Scientist: The target is a DUF91 domain-containing protein from Thermoprotei.

Target sequence: MLIETDRAVYVVEVKVKPRHEDMGRLLSKADVVAGHYPGLRVVPILTGVLIGADVRKYAELKGVEVYSY

Starting minibinder: HKSYEVELKSPGGVRLKASLPPESPREFKLYLLALIGMFRHFIKKEPKIEGERKKFFKIYRNLKKELKNASPKEYPKVLKKISRAILEFLEALQ

Colleague: Every structure and outcome here is a model's prediction, plausible but untested by experiment.

Scientist: Could you say whether A18S, K64L and L90F together are favourable for binding?

Colleague: Yes, they are predicted to be favourable, and this becomes the working design. On the binder's third helix, Phe90 keeps leucine's contacts with target Ile3 and Thr5 and also reaches Tyr10. On the second helix, Leu64 rests against target Tyr69, which lysine only grazed. Ser18, like alanine, hardly meets target Met1. Extra hydrophobic contact probably helps, though no single mutation can be credited.

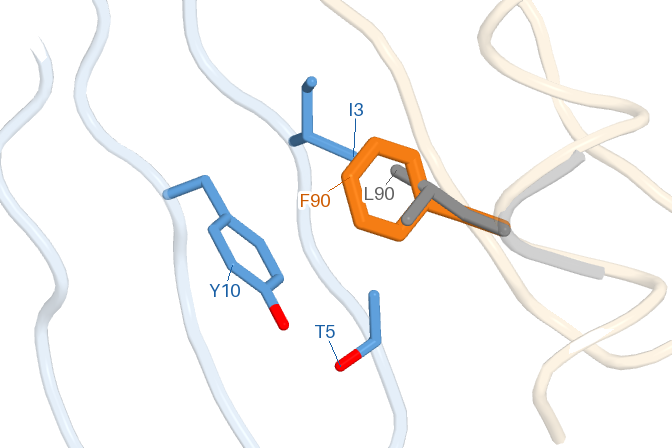
L90F beside target Ile3, Thr5 and Tyr10, with the old side chain gray, the new one orange and target residues blue. The close-ups each come from a single predicted structure, whose polar contacts are dashed; a bond that most other predictions lack is treated as absent in the text.

Scientist: In which direction does F42W push binding?

Colleague: Nowhere; predicted binding stays put, so Phe42 remains. This first-helix residue lies against target Ile45 and Tyr67. Tryptophan gives up Ile45, reaches target Ile3 and adds a hydrogen bond to Tyr67, apparently an even trade.

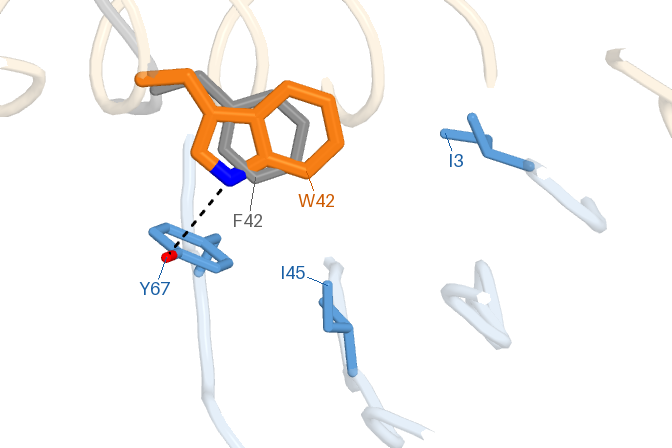
F42W with target Ile3, Ile45 and Tyr67.

Scientist: Does the variant with S19N, I49V and K55R outperform the working design?

Colleague: No, they are predicted to perform alike, and none is kept. On the binder's second strand, Asn19 hydrogen-bonds to the backbone of target Met1 just as serine does. Binder positions 49 and 55 have no lasting target contact either way.

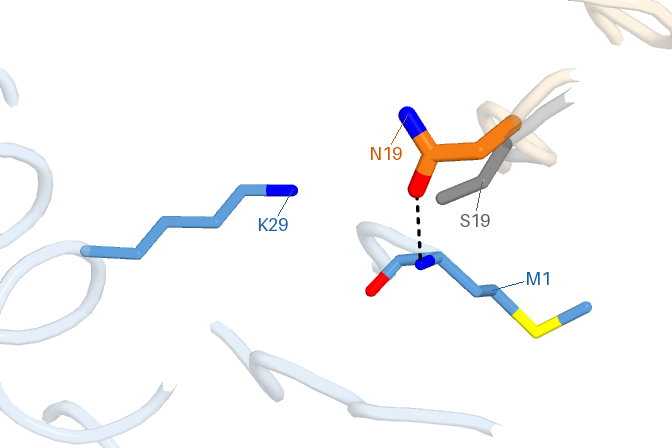
S19N with target Met1 and Lys29.

Scientist: Do R15I and K17E favour or disfavour binding?

Colleague: They strongly disfavour it in the model and are dropped. Binder Arg15 and Lys17 pair backbone to backbone with target Glu4 and Leu2. In the variant, binder Val14 and Leu16 take over those bonds, and Ile15 replaces Leu16 against target Met1 and Ile3. The strand has slipped by one residue, perhaps because isoleucine offers a competing hydrophobic face.

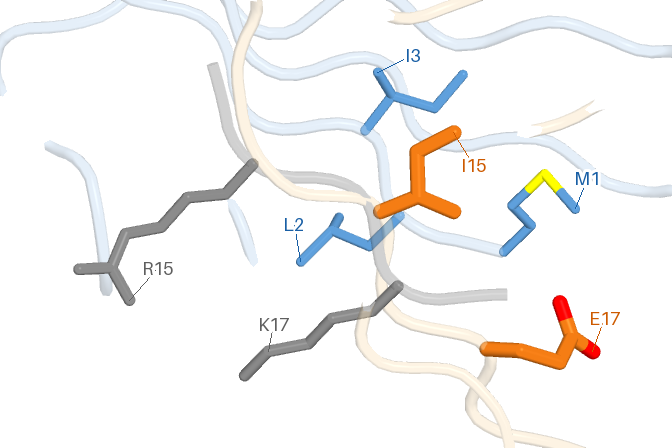
R15I and K17E with target Met1, Leu2 and Ile3, the old binder overlaid on the new pose.

Scientist: True or false: H41Q with R84Q strengthens binding.

Colleague: True, predicted binding improves, and both are carried forward. Gln41, on the first helix, stays against target Tyr67 but lacks histidine's hydrogen bond to the backbone of target Ser68. Binder position 84 has no steady contact before or after. The contacts don't explain the gain.

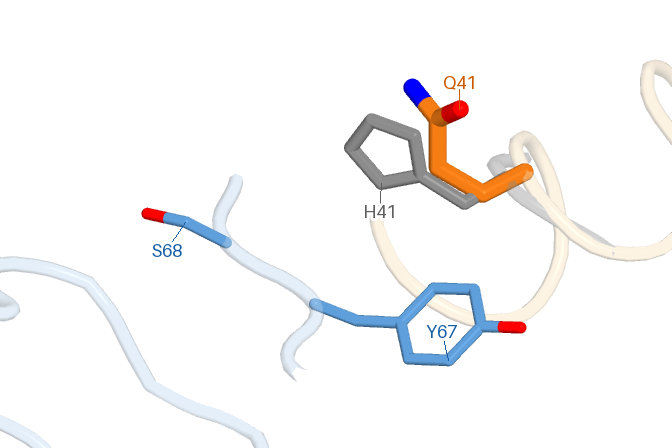
H41Q with target Tyr67 and Ser68.

Scientist: Is Y31Q a favourable change?

Colleague: Yes, the prediction is favourable, and it joins the working design. Both side chains touch target Val14 from the first helix. Nearby, binder Ser18 gains contact with target Met1, binder Leu20 reaches target Val14, and binder Ala34 gains a backbone hydrogen bond to target Thr47, while binder Ser19 loses its bond to Met1. Removing the bulky ring may let these neighbours settle closer.

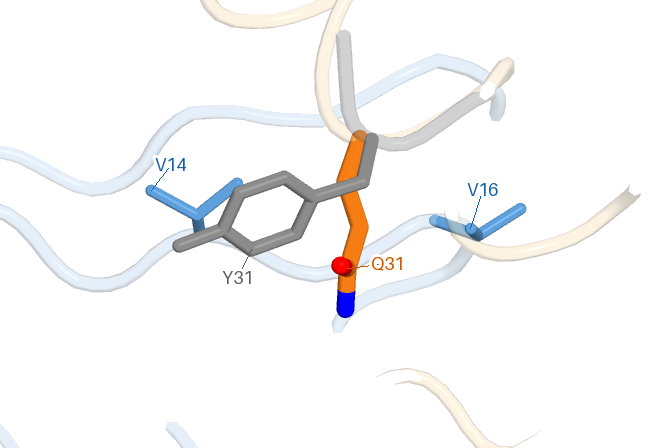
Y31Q with target Val14 and Val16.

Scientist: Which way do L35I, F42L and F90H push binding?

Colleague: Sharply downward in the prediction, so they are discarded. The model cannot place this variant reliably. Binder Leu35 had covered target Met1 and Val14, Phe42 the Ile45 and Tyr67 patch, and Phe90 the patch around Ile3. Reshaping these hydrophobic contacts at once, one with a polar ring, may be too much.

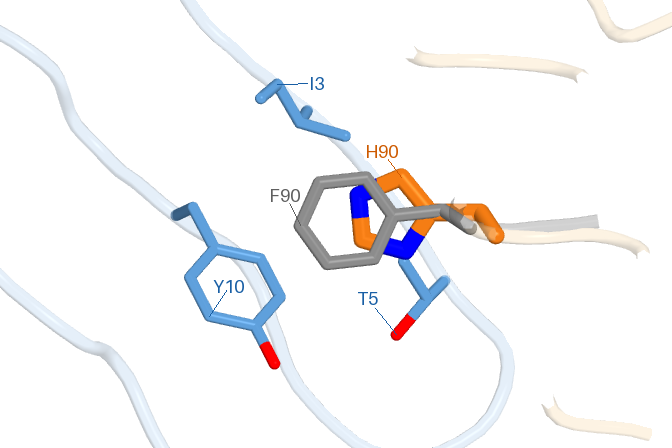
F90H with target Ile3, Thr5 and Tyr10, the variant overlaid on the earlier pose.

Scientist: Does the Q31M and F90Y variant outperform the working design?

Colleague: No, it is predicted to underperform badly, with no dependable binding position, so neither stays. Tyrosine adds a hydroxyl where Phe90 meets target Ile3, Thr5 and Tyr10, and burying it could be costly. But Met31 also changes the contact with target Val14, so the cause is uncertain.

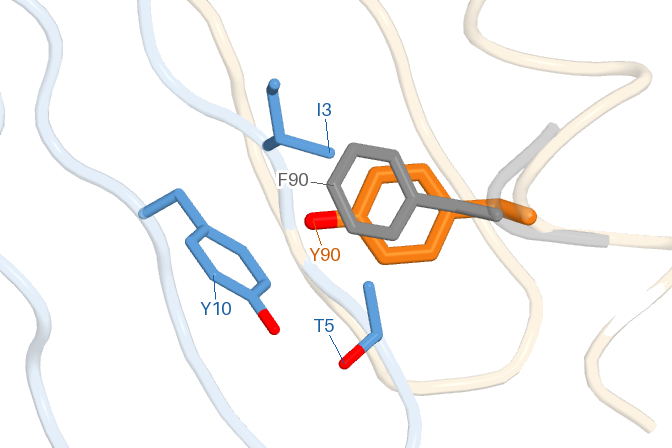
F90Y with target Ile3, Thr5 and Tyr10, the variant overlaid on the earlier pose.

Scientist: Comment on whether L16F and K17M favour binding.

Colleague: They disfavour predicted binding and are left out. On the pairing strand, Phe16 still meets target Met1 and Ile3, while Met17 keeps the backbone bond to target Leu2 and adds side-chain contact. However, binder Ile86 loses target Met1, possibly crowded away by the larger ring.

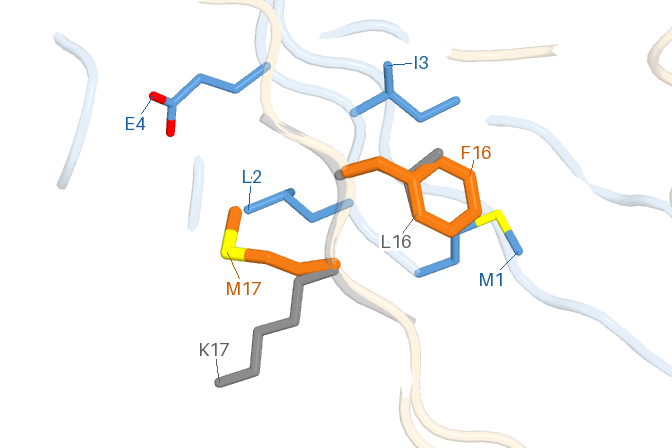
L16F and K17M with target Met1, Leu2, Ile3 and Glu4.

Scientist: True or false: M38N with L64Y strengthens binding.

Colleague: False; predicted binding gets weaker, and neither is kept. Met38, on the first helix, spans target Val12, Thr47 and Tyr67. The shorter, polar asparagine hydrogen-bonds to Thr47 but loses Val12, and binder Ala34 loses its own bond to Thr47. Binder Tyr64 adds a hydrogen bond to target Tyr69. The new bonds seemingly don't repay the losses.

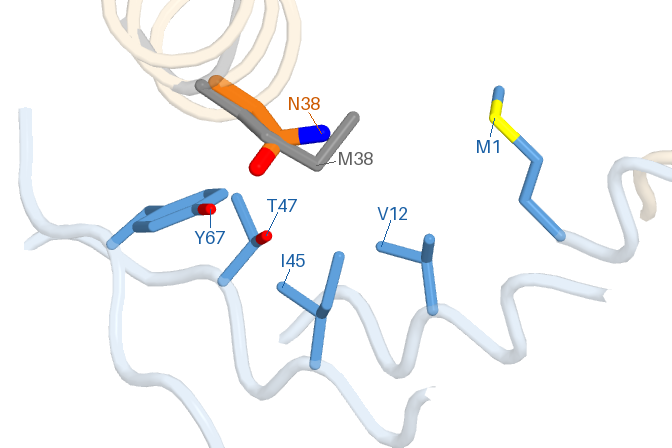
M38N with target Met1, Val12, Ile45, Thr47 and Tyr67.

Scientist: Are A34V, M38Y and F90W favourable together?

Colleague: No, they are predicted to be highly unfavourable and are rejected. No convincing complex emerges. Binder Ala34 sits close against target Gly48, and Met38 and Phe90 already cover their patches. All these mutations add bulk, so overcrowding is plausible.

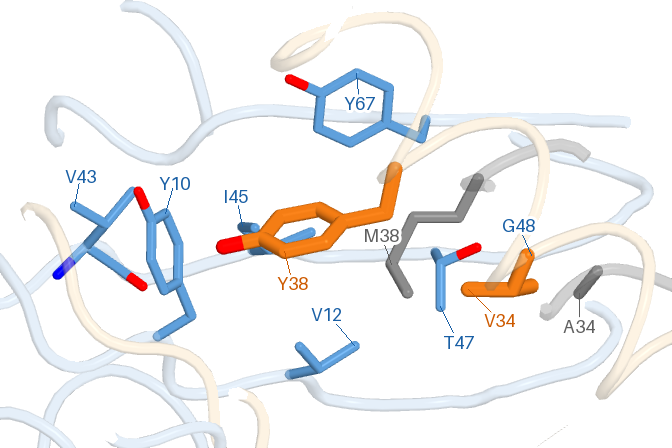
A34V and M38Y with target Tyr10, Val12, Val43, Ile45, Thr47, Gly48 and Tyr67, the variant overlaid on the earlier pose.

Scientist: In which direction do L79Y and L93M push binding?

Colleague: Upward, by the prediction, and both enter the working design. On the third helix, position 79 has no steady target contact, and position 93 goes from brushing target Arg7 to brushing Tyr10. Binder Lys45 even stops resting on target Tyr67. These contacts leave the improvement unexplained.

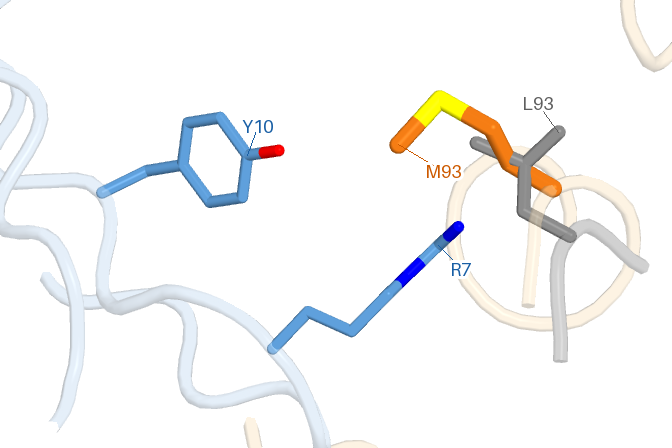
L93M with target Arg7 and Tyr10.

Scientist: Does the I86K and F90I variant outperform the working design?

Colleague: No, it falls far short in the model, which finds no trustworthy placement, so both are dropped. Lysine puts a charge where binder Ile86 meets the nonpolar side chain of target Met1, and Ile90 has less reach than phenylalanine across target Ile3, Thr5 and Tyr10. Either could be responsible.

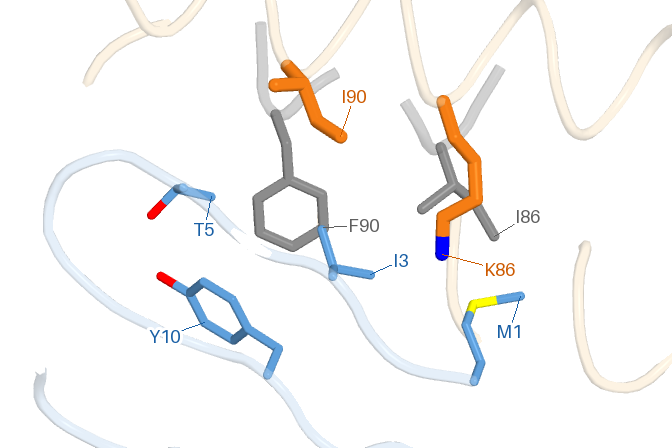
F90I and I86K with target Met1, Ile3, Thr5 and Tyr10, the variant overlaid on the earlier pose.

Scientist: Do R15Y and E27D favour or disfavour binding?

Colleague: They are predicted to do neither, and the working design stands. Binder Tyr15 retains both backbone pairing and side-chain contact with target Glu4, suggesting that arginine's charge is dispensable. Binder position 27 only skims target Val16 with either acid.

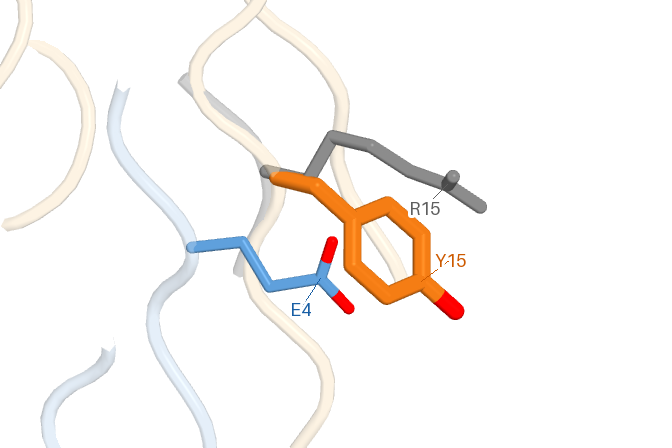
R15Y with target Glu4.

Scientist: True or false: L30W, Q41F and S83Y strengthen binding.

Colleague: False; predicted binding gets much weaker, and none is kept. Binder Trp30 extends from target Val16 to Val49, Phe41 stays against target Tyr67, and Tyr83 presses on target Met1, which serine hardly reached. Meanwhile binder Leu35 and Ile86 both lose Met1, so the added rings may displace better-fitting contacts.

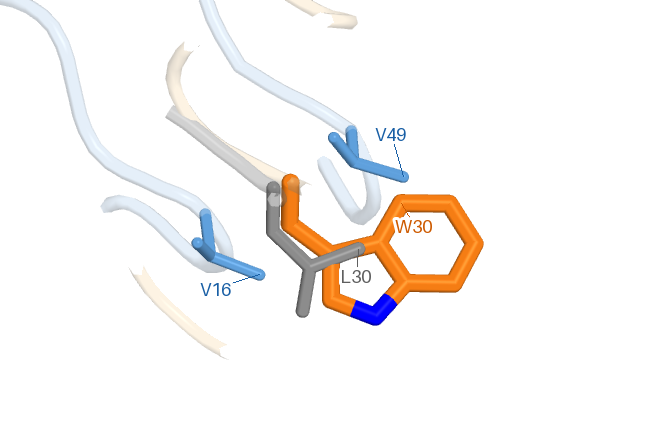
L30W with target Val16 and Val49.

Scientist: Are R15K, L30M and I86M favourable?

Colleague: They are neutral in the prediction and aren't adopted. Binder Lys15 preserves the pairing with target Glu4, Met86 still touches target Met1, and Met30 adds target Val49 to Val16. Similar chemistry seems tolerated, and reaching Val49 brings no evident benefit.

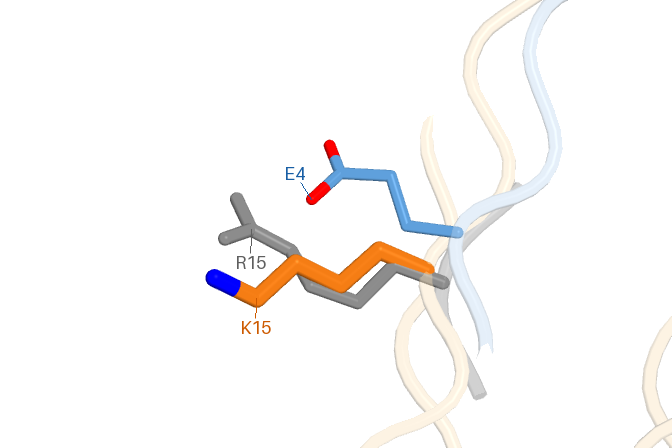
R15K with target Glu4.

Scientist: Where do M93I and Q94N push binding?

Colleague: Nowhere; computed binding holds level, so neither is kept. At the binder's tip, Asn94 retains glutamine's contact and hydrogen bond with the backbone of target Asp6 and adds another bond to that residue. Ile93 loses a faint touch on target Tyr10. A bond at a chain end may compete with water and contribute little.

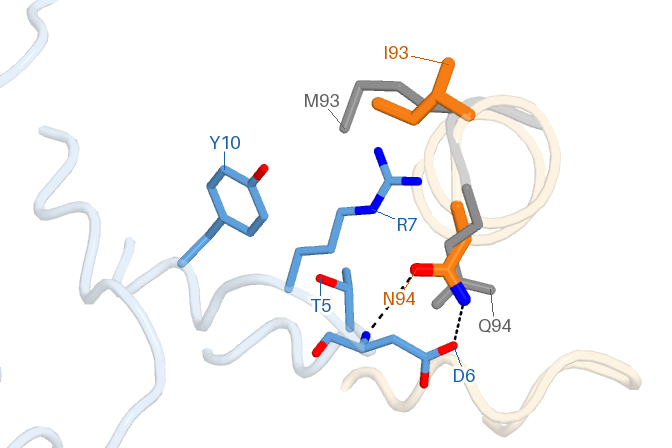
Q94N and M93I with target Thr5, Asp6, Arg7 and Tyr10.

Scientist: Does the K17A and A34L variant outperform the working design?

Colleague: No, it is predicted to underperform and is set aside. Ala17 keeps the backbone pairing with target Leu2. Leu34 touches target Val14, Thr47, Gly48 and Val49, but loses alanine's backbone hydrogen bond to Thr47. Binder Met38 also loses Thr47, and Leu64 loses target Tyr69. The leucine may prop the helix away from the target.

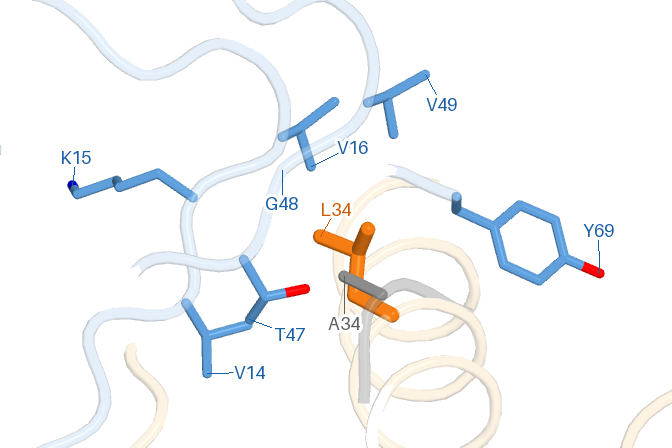
A34L with target Val14, Lys15, Val16, Thr47, Gly48, Val49 and Tyr69.

Scientist: Comment on whether F42M with M93I favours binding.

Colleague: The pair neither favours nor disfavours predicted binding, and isn't kept. Met42 holds target Tyr67 but loses Ile45, Ile93 again lacks steady contact, and binder Val14 picks up target Thr5. Position 42 apparently doesn't need a ring.

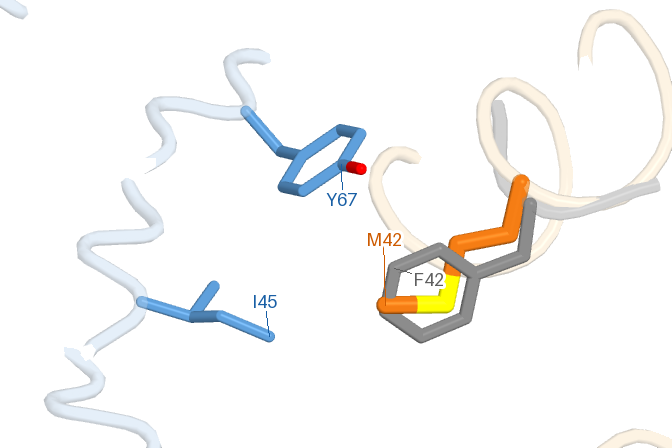
F42M with target Ile45 and Tyr67.

Scientist: Which design is best overall?

Colleague: The one carrying A18S, Y31Q, H41Q, K64L, L79Y, R84Q, L90F and L93M. It is predicted to bind far better than the start, with a confidently modelled interface.

Final sequence: HKSYEVELKSPGGVRLKSSLPPESPREFKLQLLALIGMFRQFIKKEPKIEGERKKFFKIYRNLLKELKNASPKEYPKVYKKISQAILEFFEAMQ

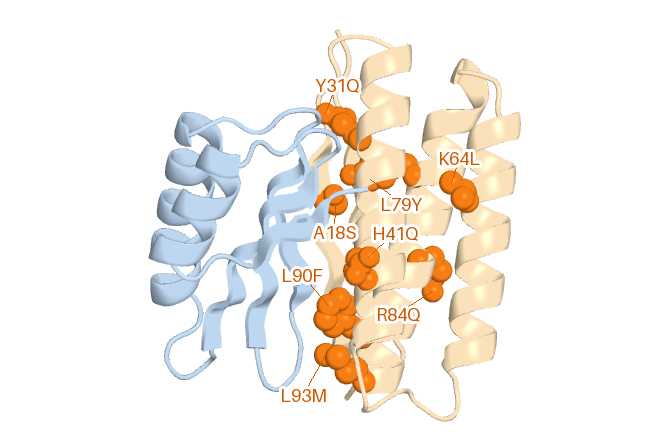
The final complex, with the target pale blue, the binder pale orange and side chains that differ from the start as orange spheres.

Scientist: What does this target want from a binder?

Colleague: The predictions favour a strand paired in register with target Leu2 and Glu4 through binder positions 17 and 15, with Leu16 facing target Met1 and Ile3. Arginine, lysine and tyrosine all suit position 15.

Around that strand, they favour well-fitted hydrophobic side chains: Leu35 and Ile86 on target Met1, Phe90 across target Ile3, Thr5 and Tyr10, and Met38 across target Val12, Thr47 and Tyr67. Binder position 42 accepts phenylalanine, tryptophan or methionine against target Tyr67, while Leu33 and Leu64 cover target Tyr69. Small alanine suits position 34 opposite target Gly48, and glutamine beats tyrosine at 31.

They argue against shifting the strand, adding bulk around target Met1 or Gly48, and replacing core hydrophobic contacts with polar or charged groups. Every design that replaces Phe90 fares far worse, though always alongside other mutations, so these warnings remain inferences.